# Nanobody design against a GIY-YIG domain-containing protein

The target was a bacterial GIY-YIG domain-containing protein.

Target sequence: MFYLYILYSTKNGRYYVGSCENINKRLRQHNLGLVRSTKFYLPWKIVYTEEYKTLSEARKREYQVKSWKKRVAIEKLINGLNLKKSRIHDSD

Starting nanobody, numbered sequentially along the chain: QVQLVESGGGLVQVGGSLRLSCVVSGSISSSNIMGWYRQAPGKRREMVADIFSNGLAIYAGSVKGRFTISRDNAKKTSYLQMNNVKPEDTGVYYCRLGSSDIYWGQGTQVTVSS

Predicted structure:
Amino acid sequence: MFYLYILYSTKNGRYYVGSCENINKRLRQHNLGLVRSTKFYLPWKIVYTEEYKTLSEARKREYQVKSWKKRVAIEKLINGLNLKKSRIHDSD
Amino acid sequence: QVQLVESGGGLVQVGGSLRLSCVVSGSISSSNIMGWYRQAPGKRREMVADIFSNGLAIYAGSVKGRFTISRDNAKKTSYLQMNNVKPEDTGVYYCRLGSSDIYWGQGTQVTVSS
């Protein structure tokens, strides 16, 4: 399985959107300072994930979410999906 | 039109406890993030804790295990419970709301004395 994920910086409240195969390994890479775009805002925490069968699907979603370019849009996704996951699961 | 009002700041002794409150007035999206940030003299404002509408709480490493953020969505209120406070916790504490925009309170002073 492949993932779209969103990180939240505990240093300054920034979001980072990415995709990967192994979320825990990728989070460790971020928090070890091995990722150039995120190394100045350590530490990071995972606040949102979406699961996909292929990396291509996860990357397409990553680009879509990044295209929003607005903090409030990311926050709506994070808050809505947790409730939506629970309610979608219940309604499925 | 959206206003944030902090309360509960003051003087607290090292190792003591203090509870901050922030009430949001005005119309806001139910999908939002409430938080507490702080600024010590000569330093930049830093995140202390954030809590999402779904209850997910995020903490700065320096306060994890000592501070607890919570929220009451019906009252549009966030709380910061500060336990085992240290001198480095001294500063102005600002309530923050992320909604359709970013809103800040006026700040409340917390002073930790020995």

All structures and binding effects here were computed, and only experiments could confirm them.

Round 1. Changing phenylalanine 52 to valine and serine 53 to proline in the nanobody's CDR2 was expected to hurt binding, and the variant could not be placed reliably. Phe52 had rested against the target's Val47, Ile78 and Asn79, while the Ser53 backbone hydrogen-bonded to Asn79. Valine covers less surface and proline lacks an amide hydrogen, so either could have been responsible.

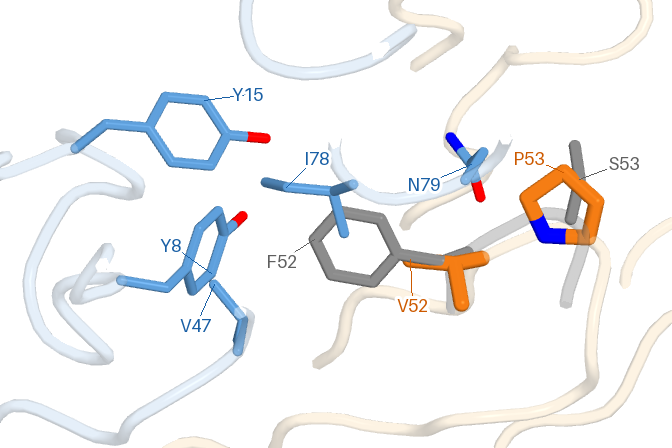
Changes to Val52 and Pro53, overlaid on the earlier pose near target Tyr8, Val47, Ile78 and Asn79, with old side chains gray, new ones orange and target residues blue. In every panel, a dashed line is a polar contact in that particular model; the text goes by what most predictions agree on, which may be fewer bonds.

Round 2. Serine 31 to aspartate (CDR1), isoleucine 58 to methionine (CDR2) and glycine 98 to isoleucine (CDR3) were together expected to hurt greatly. Ser31 and Gly98 had only grazed the target helix carrying Glu75, whereas Ile58 had lain against its Tyr8, Lys45 and Val47. No dependable pose remained to show which change mattered.

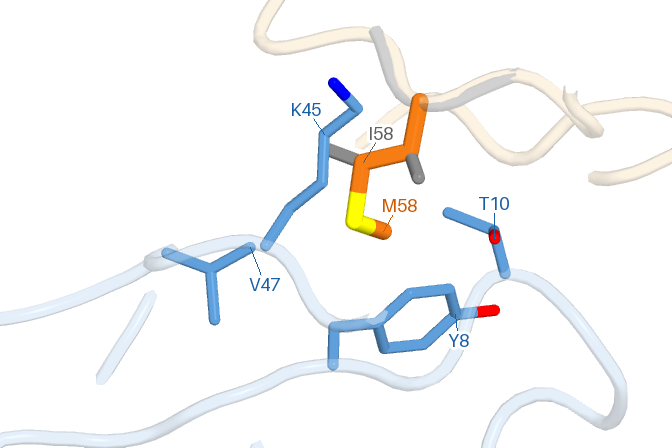
Ile58 to methionine, overlaid on the earlier pose beside target Tyr8, Lys45 and Val47.

Round 3. Serine 53 to threonine made no appreciable difference to predicted binding. The backbone hydrogen bond to the target's Asn79 survived, as suits a bond needing no side-chain atoms. Binder Ser31 and Phe52 gained contact with target Lys76 and Tyr15, respectively, but the starting design stayed.

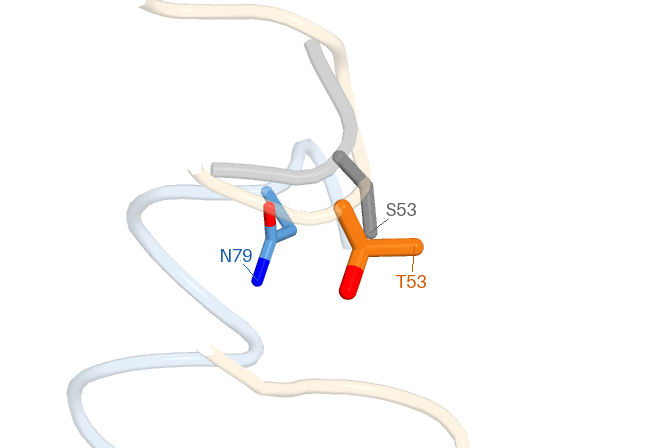
Ser53 to threonine beside target Asn79.

Round 4. Asparagine 32 to histidine (CDR1), with asparagine 54 to leucine (CDR2), was expected to hurt. The Asn32 backbone had bonded to the target's Asn79, and Asn54 had brushed its Ile78 and Asn79. The variant's position was too uncertain to explain the loss.

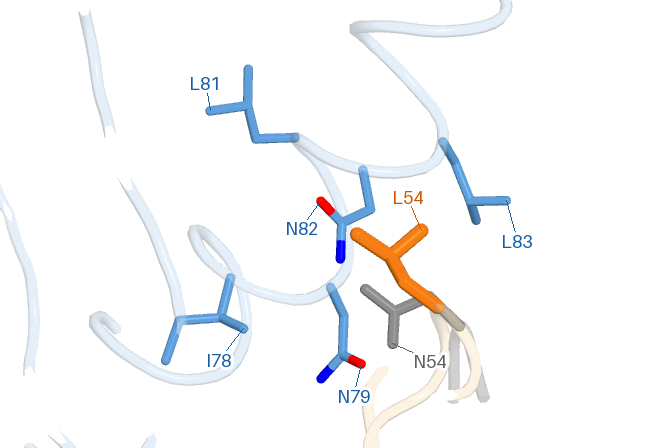
Asn54 to leucine, overlaid on the earlier pose near target Ile78, Asn79 and Leu81.

Round 5. Three CDR2 changes, aspartate 50 to valine, isoleucine 58 to valine and tyrosine 59 to lysine, were expected to help, and became the best design so far. Val50 gave up aspartate's hydrogen bond to target Tyr8 but still touched that residue, perhaps sparing the cost of burying a charge. Val58 kept target Tyr8 and Lys45 but lost Val47. Where Tyr59 had skimmed target Thr10, Lys59 formed a salt bridge with Asp92. The pose shifted, adding hydrogen bonds from binder Ser31 to target Asn79 and from binder Asn54 to the target's Leu81 backbone. No single change could be credited.

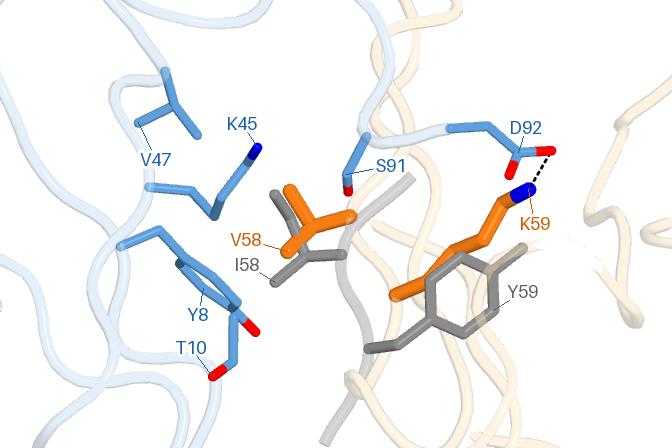
Changes to Val58 and Lys59 near target Tyr8, Thr10, Lys45, Val47 and Asp92.

Round 6. Asparagine 32 to arginine and valine 58 to tryptophan were expected to hurt severely, leaving no trustworthy pose. Asn32 had been only lightly touching target Asn79, and Val58 had sat against target Tyr8 and Lys45. Both replacements were much larger, so crowding at either site was plausible.

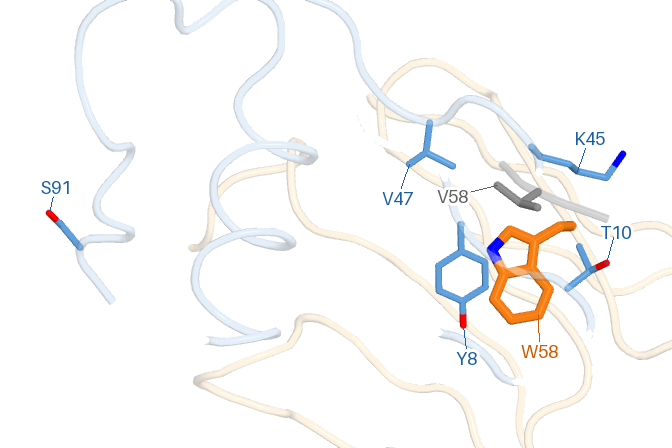
Val58 to tryptophan near target Tyr8, Lys45 and Val47.

Round 7. With serine 99 changed to asparagine in CDR3, expected binding was essentially unchanged. Both residues made only glancing contact with the target's Val72 and Glu75, so the amide apparently found no useful partner. Serine was retained.

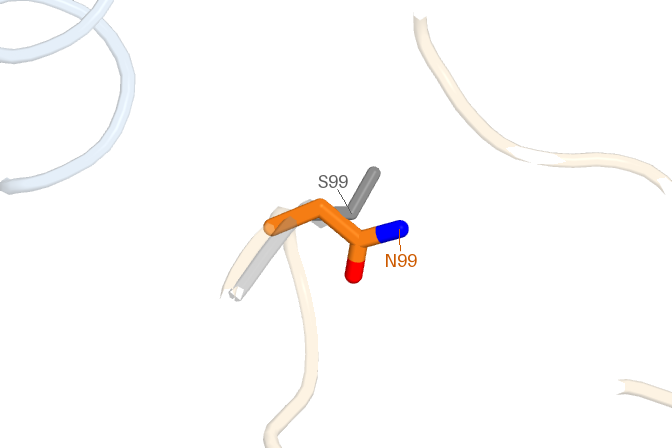
Ser99 to asparagine, with no target residue close enough to be drawn.

Round 8. Serine 100 to glutamate, in CDR3, was expected to help greatly and was carried forward into the best design so far. Ser100 had just grazed target Val72, but now both Glu100 and its neighbor Ser99 made backbone hydrogen bonds to target Arg71. A negative charge may be welcome near arginine, yet no salt bridge appeared, so the gain more likely came from how the loop sat.

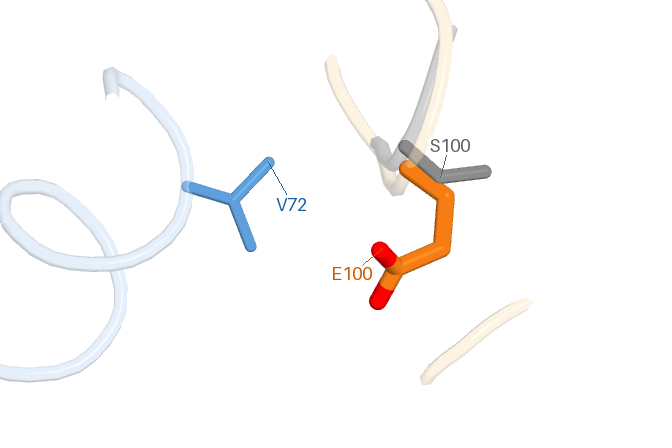
Ser100 to glutamate beside target Val72.

Round 9. Serine 99 to arginine was expected to hurt badly. Arg99 merely brushed the target's Val72 and Glu75, and binder Glu100 came to lie against Val72. Positions 99 and 100 lost their backbone bonds to target Arg71, as did binder Asn32 to target Asn79. Small, neutral asparagine had been tolerated earlier, suggesting that length or positive charge near Arg71 displaced the loop.

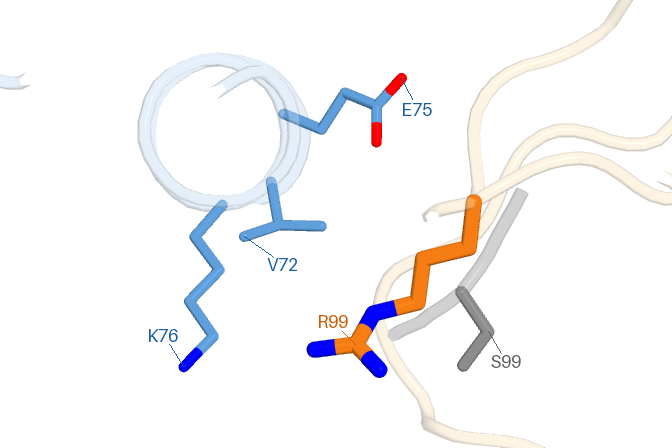
Ser99 to arginine near target Val72, Glu75 and Lys76.

Round 10. Serine 31 to leucine and glutamate 100 to phenylalanine were expected neither to help nor to hurt, and were not kept. Leu31 lost serine's hydrogen bond to target Asn79, and binder Phe52 also lost contact there, while binder Asn32 gained a hydrogen bond to target Glu75. Phe100 preserved the backbone bond to target Arg71, suggesting that this bond did not require a negative side chain.

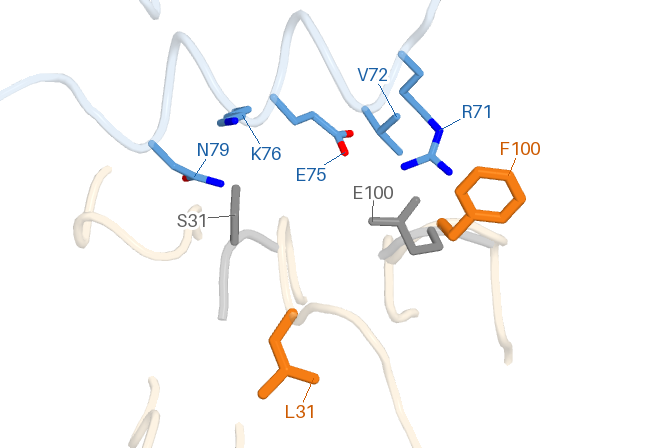
Changes to Leu31 and Phe100 near target Arg71, Val72, Glu75 and Asn79.

Round 11. Combining serine 31 to aspartate, leucine 56 to tryptophan and valine 58 to methionine was expected to hurt substantially, with no settled pose. Ser31 had bonded to target Asn79, and Val58 had touched target Tyr8 and Lys45. In CDR2, Leu56 had nestled against the target's nonpolar Val47, Leu83 and Ile88, where tryptophan may not have fitted. However, Asp31 and Met58 had also both featured in the round 2 loss, so the cause stayed unresolved.

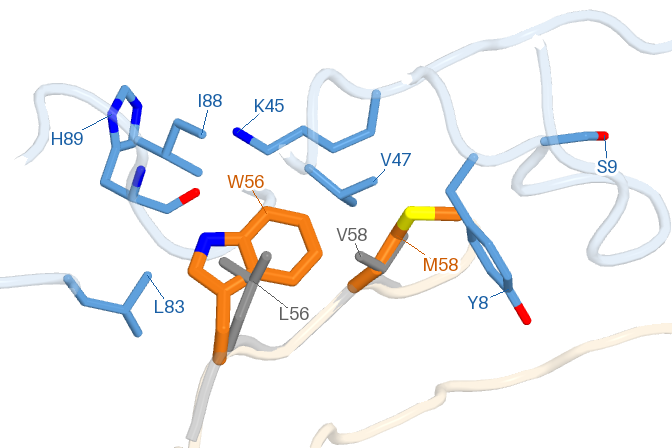
Changes to Trp56 and Met58, overlaid on the earlier pose near target Tyr8, Val47, Leu83 and Ile88.

Round 12. On its own, phenylalanine 52 to histidine was expected to hurt greatly. Phe52 had contacted the target's Tyr8, Tyr15, Val47, Ile78 and Asn79, whereas the variant could not be positioned with confidence. This largely hydrophobic patch probably needed a full-sized nonpolar ring, a reading consistent with the loss involving valine in round 1.

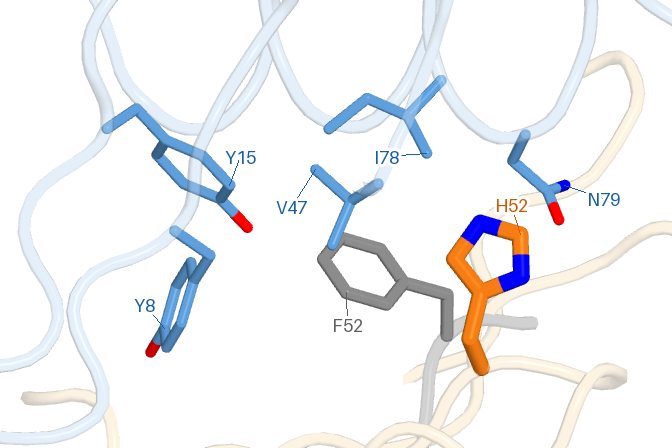
Phe52 to histidine among target Tyr8, Tyr15, Val47, Ile78 and Asn79.

Round 13. Valine 50 to tryptophan was likewise expected to hurt heavily. Val50 had fitted against target Tyr8, and no reliable pose survived its replacement. Since the compact aspartate and valine had both been accommodated, the indole ring was probably too large.

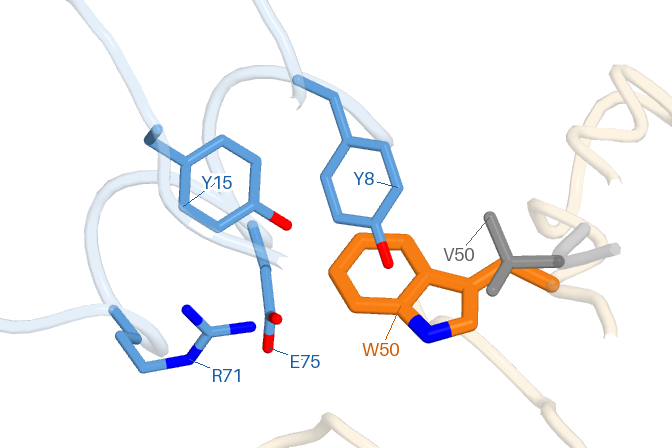
Val50 to tryptophan near target Tyr8, Tyr15, Arg71 and Glu75.

Round 14. Serine 31 to lysine, asparagine 54 to valine and glycine 55 to asparagine were jointly expected to hurt a great deal. Lys31 only skimmed target Asn79, where serine had bonded. Asn54 had hydrogen-bonded to the target's Ile78 and Leu81 backbone, which valine's side chain cannot do, and neither Val54 nor Asn55 held a lasting contact. The pose moved, binder positions 32 and 53 lost their backbone bonds to Asn79, and binder Arg96 approached the like-charged target Arg71. The changes' separate effects were unknown.

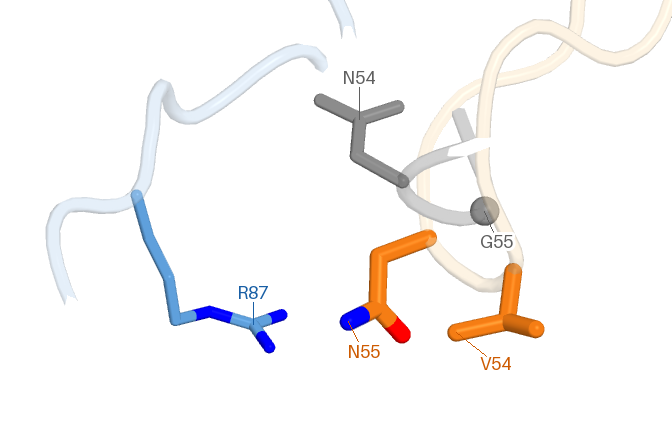
Changes to Val54 and Asn55 near target Arg87, with the old binder overlaid on the new pose.

Round 15. Serine 31 to methionine and serine 53 to glycine were expected to help, and this pair joined the best design so far. Both serines' side-chain hydrogen bonds to target Asn79 disappeared, though Gly53 kept the backbone bond. Met31 had no stable partner, binder Phe52 lost touch with Asn79, and binder Asn32 settled against target Glu75. These contacts did not explain the gain, although glycine might have let CDR2 turn more easily.

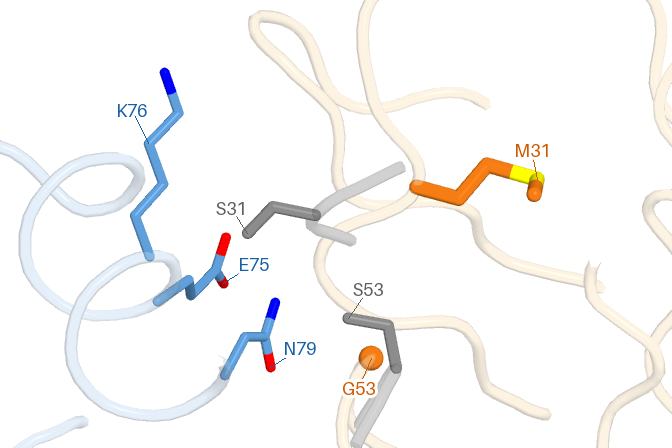
Changes to Met31 and Gly53 near target Glu75, Lys76 and Asn79.

Round 16. Glycine 55 to aspartate was expected to hurt sharply. Gly55 had lightly touched target Leu83 and Asp90, while Asp55 found no steady partner. The pose shifted, and despite a new salt bridge from binder Arg96 to target Glu75, binder Asn54 lost its bond to the target's Ile78 backbone and binder Ile33 left target Tyr8. The pose had also moved in the Asn55 variant, suggesting that this loop needed glycine's backbone freedom.

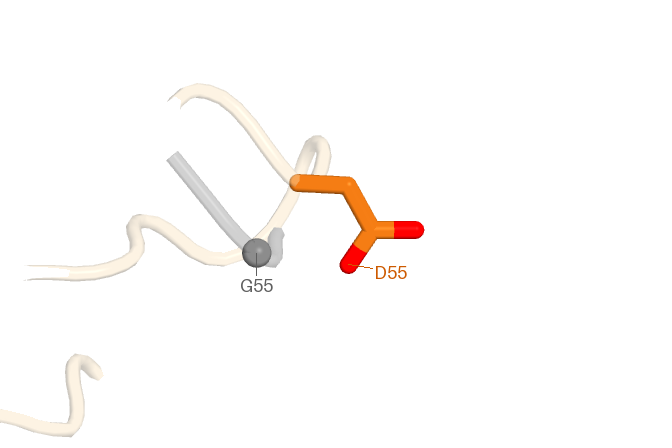
Gly55 to aspartate, with no target residue close enough to be drawn.

Round 17. Aspartate 101 to asparagine, in CDR3, left expected binding about where it was and was not adopted. Both residues scarcely reached target Arg71, so this charge apparently contributed little.

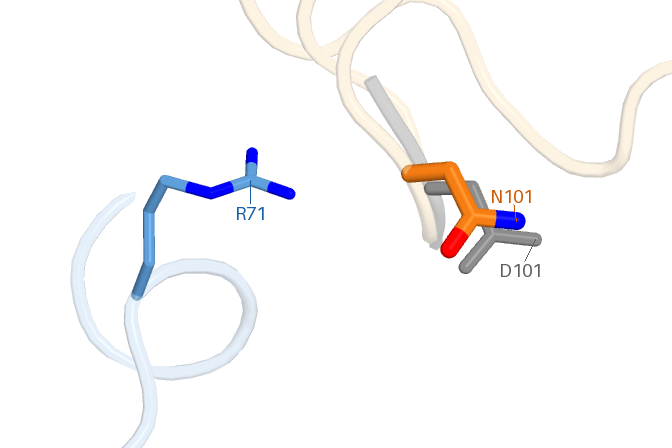
Asp101 to asparagine beside target Arg71.

The best design overall came from round 15 and carried Met31, Val50, Gly53, Val58, Lys59 and Glu100. It was expected to bind far better than the start, with a confidently predicted interface. The Lys59 salt bridge was no longer evident, and framework Lys64 touched target Asp92 instead.

Final sequence: QVQLVESGGGLVQVGGSLRLSCVVSGSISSMNIMGWYRQAPGKRREMVAVIFGNGLAVKAGSVKGRFTISRDNAKKTSYLQMNNVKPEDTGVYYCRLGSEDIYWGQGTQVTVSS

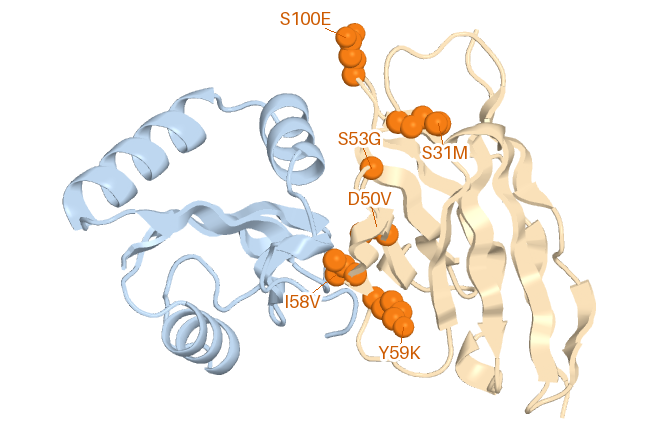
The final complex, with the target pale blue, the binder pale orange and side chains that differ from the start as orange spheres.

The predictions favored a binder that covered the target's Tyr8, Tyr15, Val47 and Ile78 with a nonpolar ring, Phe52. Around it, Ile33 and compact valines at 50 and 58 met target Tyr8, Met47 met target Thr10, and Leu56 covered target Val47, Leu83 and Ile88. The favored polar contacts relied heavily on backbone atoms: binder positions 32 and 53 bonded to target Asn79, Asn54 to the target's Ile78 and Leu81 backbone, and positions 99 and 100 to target Arg71, with Ile102 alongside. Small residues suited 53 and 99, and glycine suited 55. Glutamate at 100 gave the largest predicted gain, although its charge seemed dispensable.

The changes most clearly disfavored were histidine at 52, tryptophan at 50, aspartate at 55 and arginine at 99. Bulkier residues at 32, 56 and 58, charged ones at 31, proline at 53 and nonpolar ones at 54 also accompanied predicted losses, but only in combination with other changes.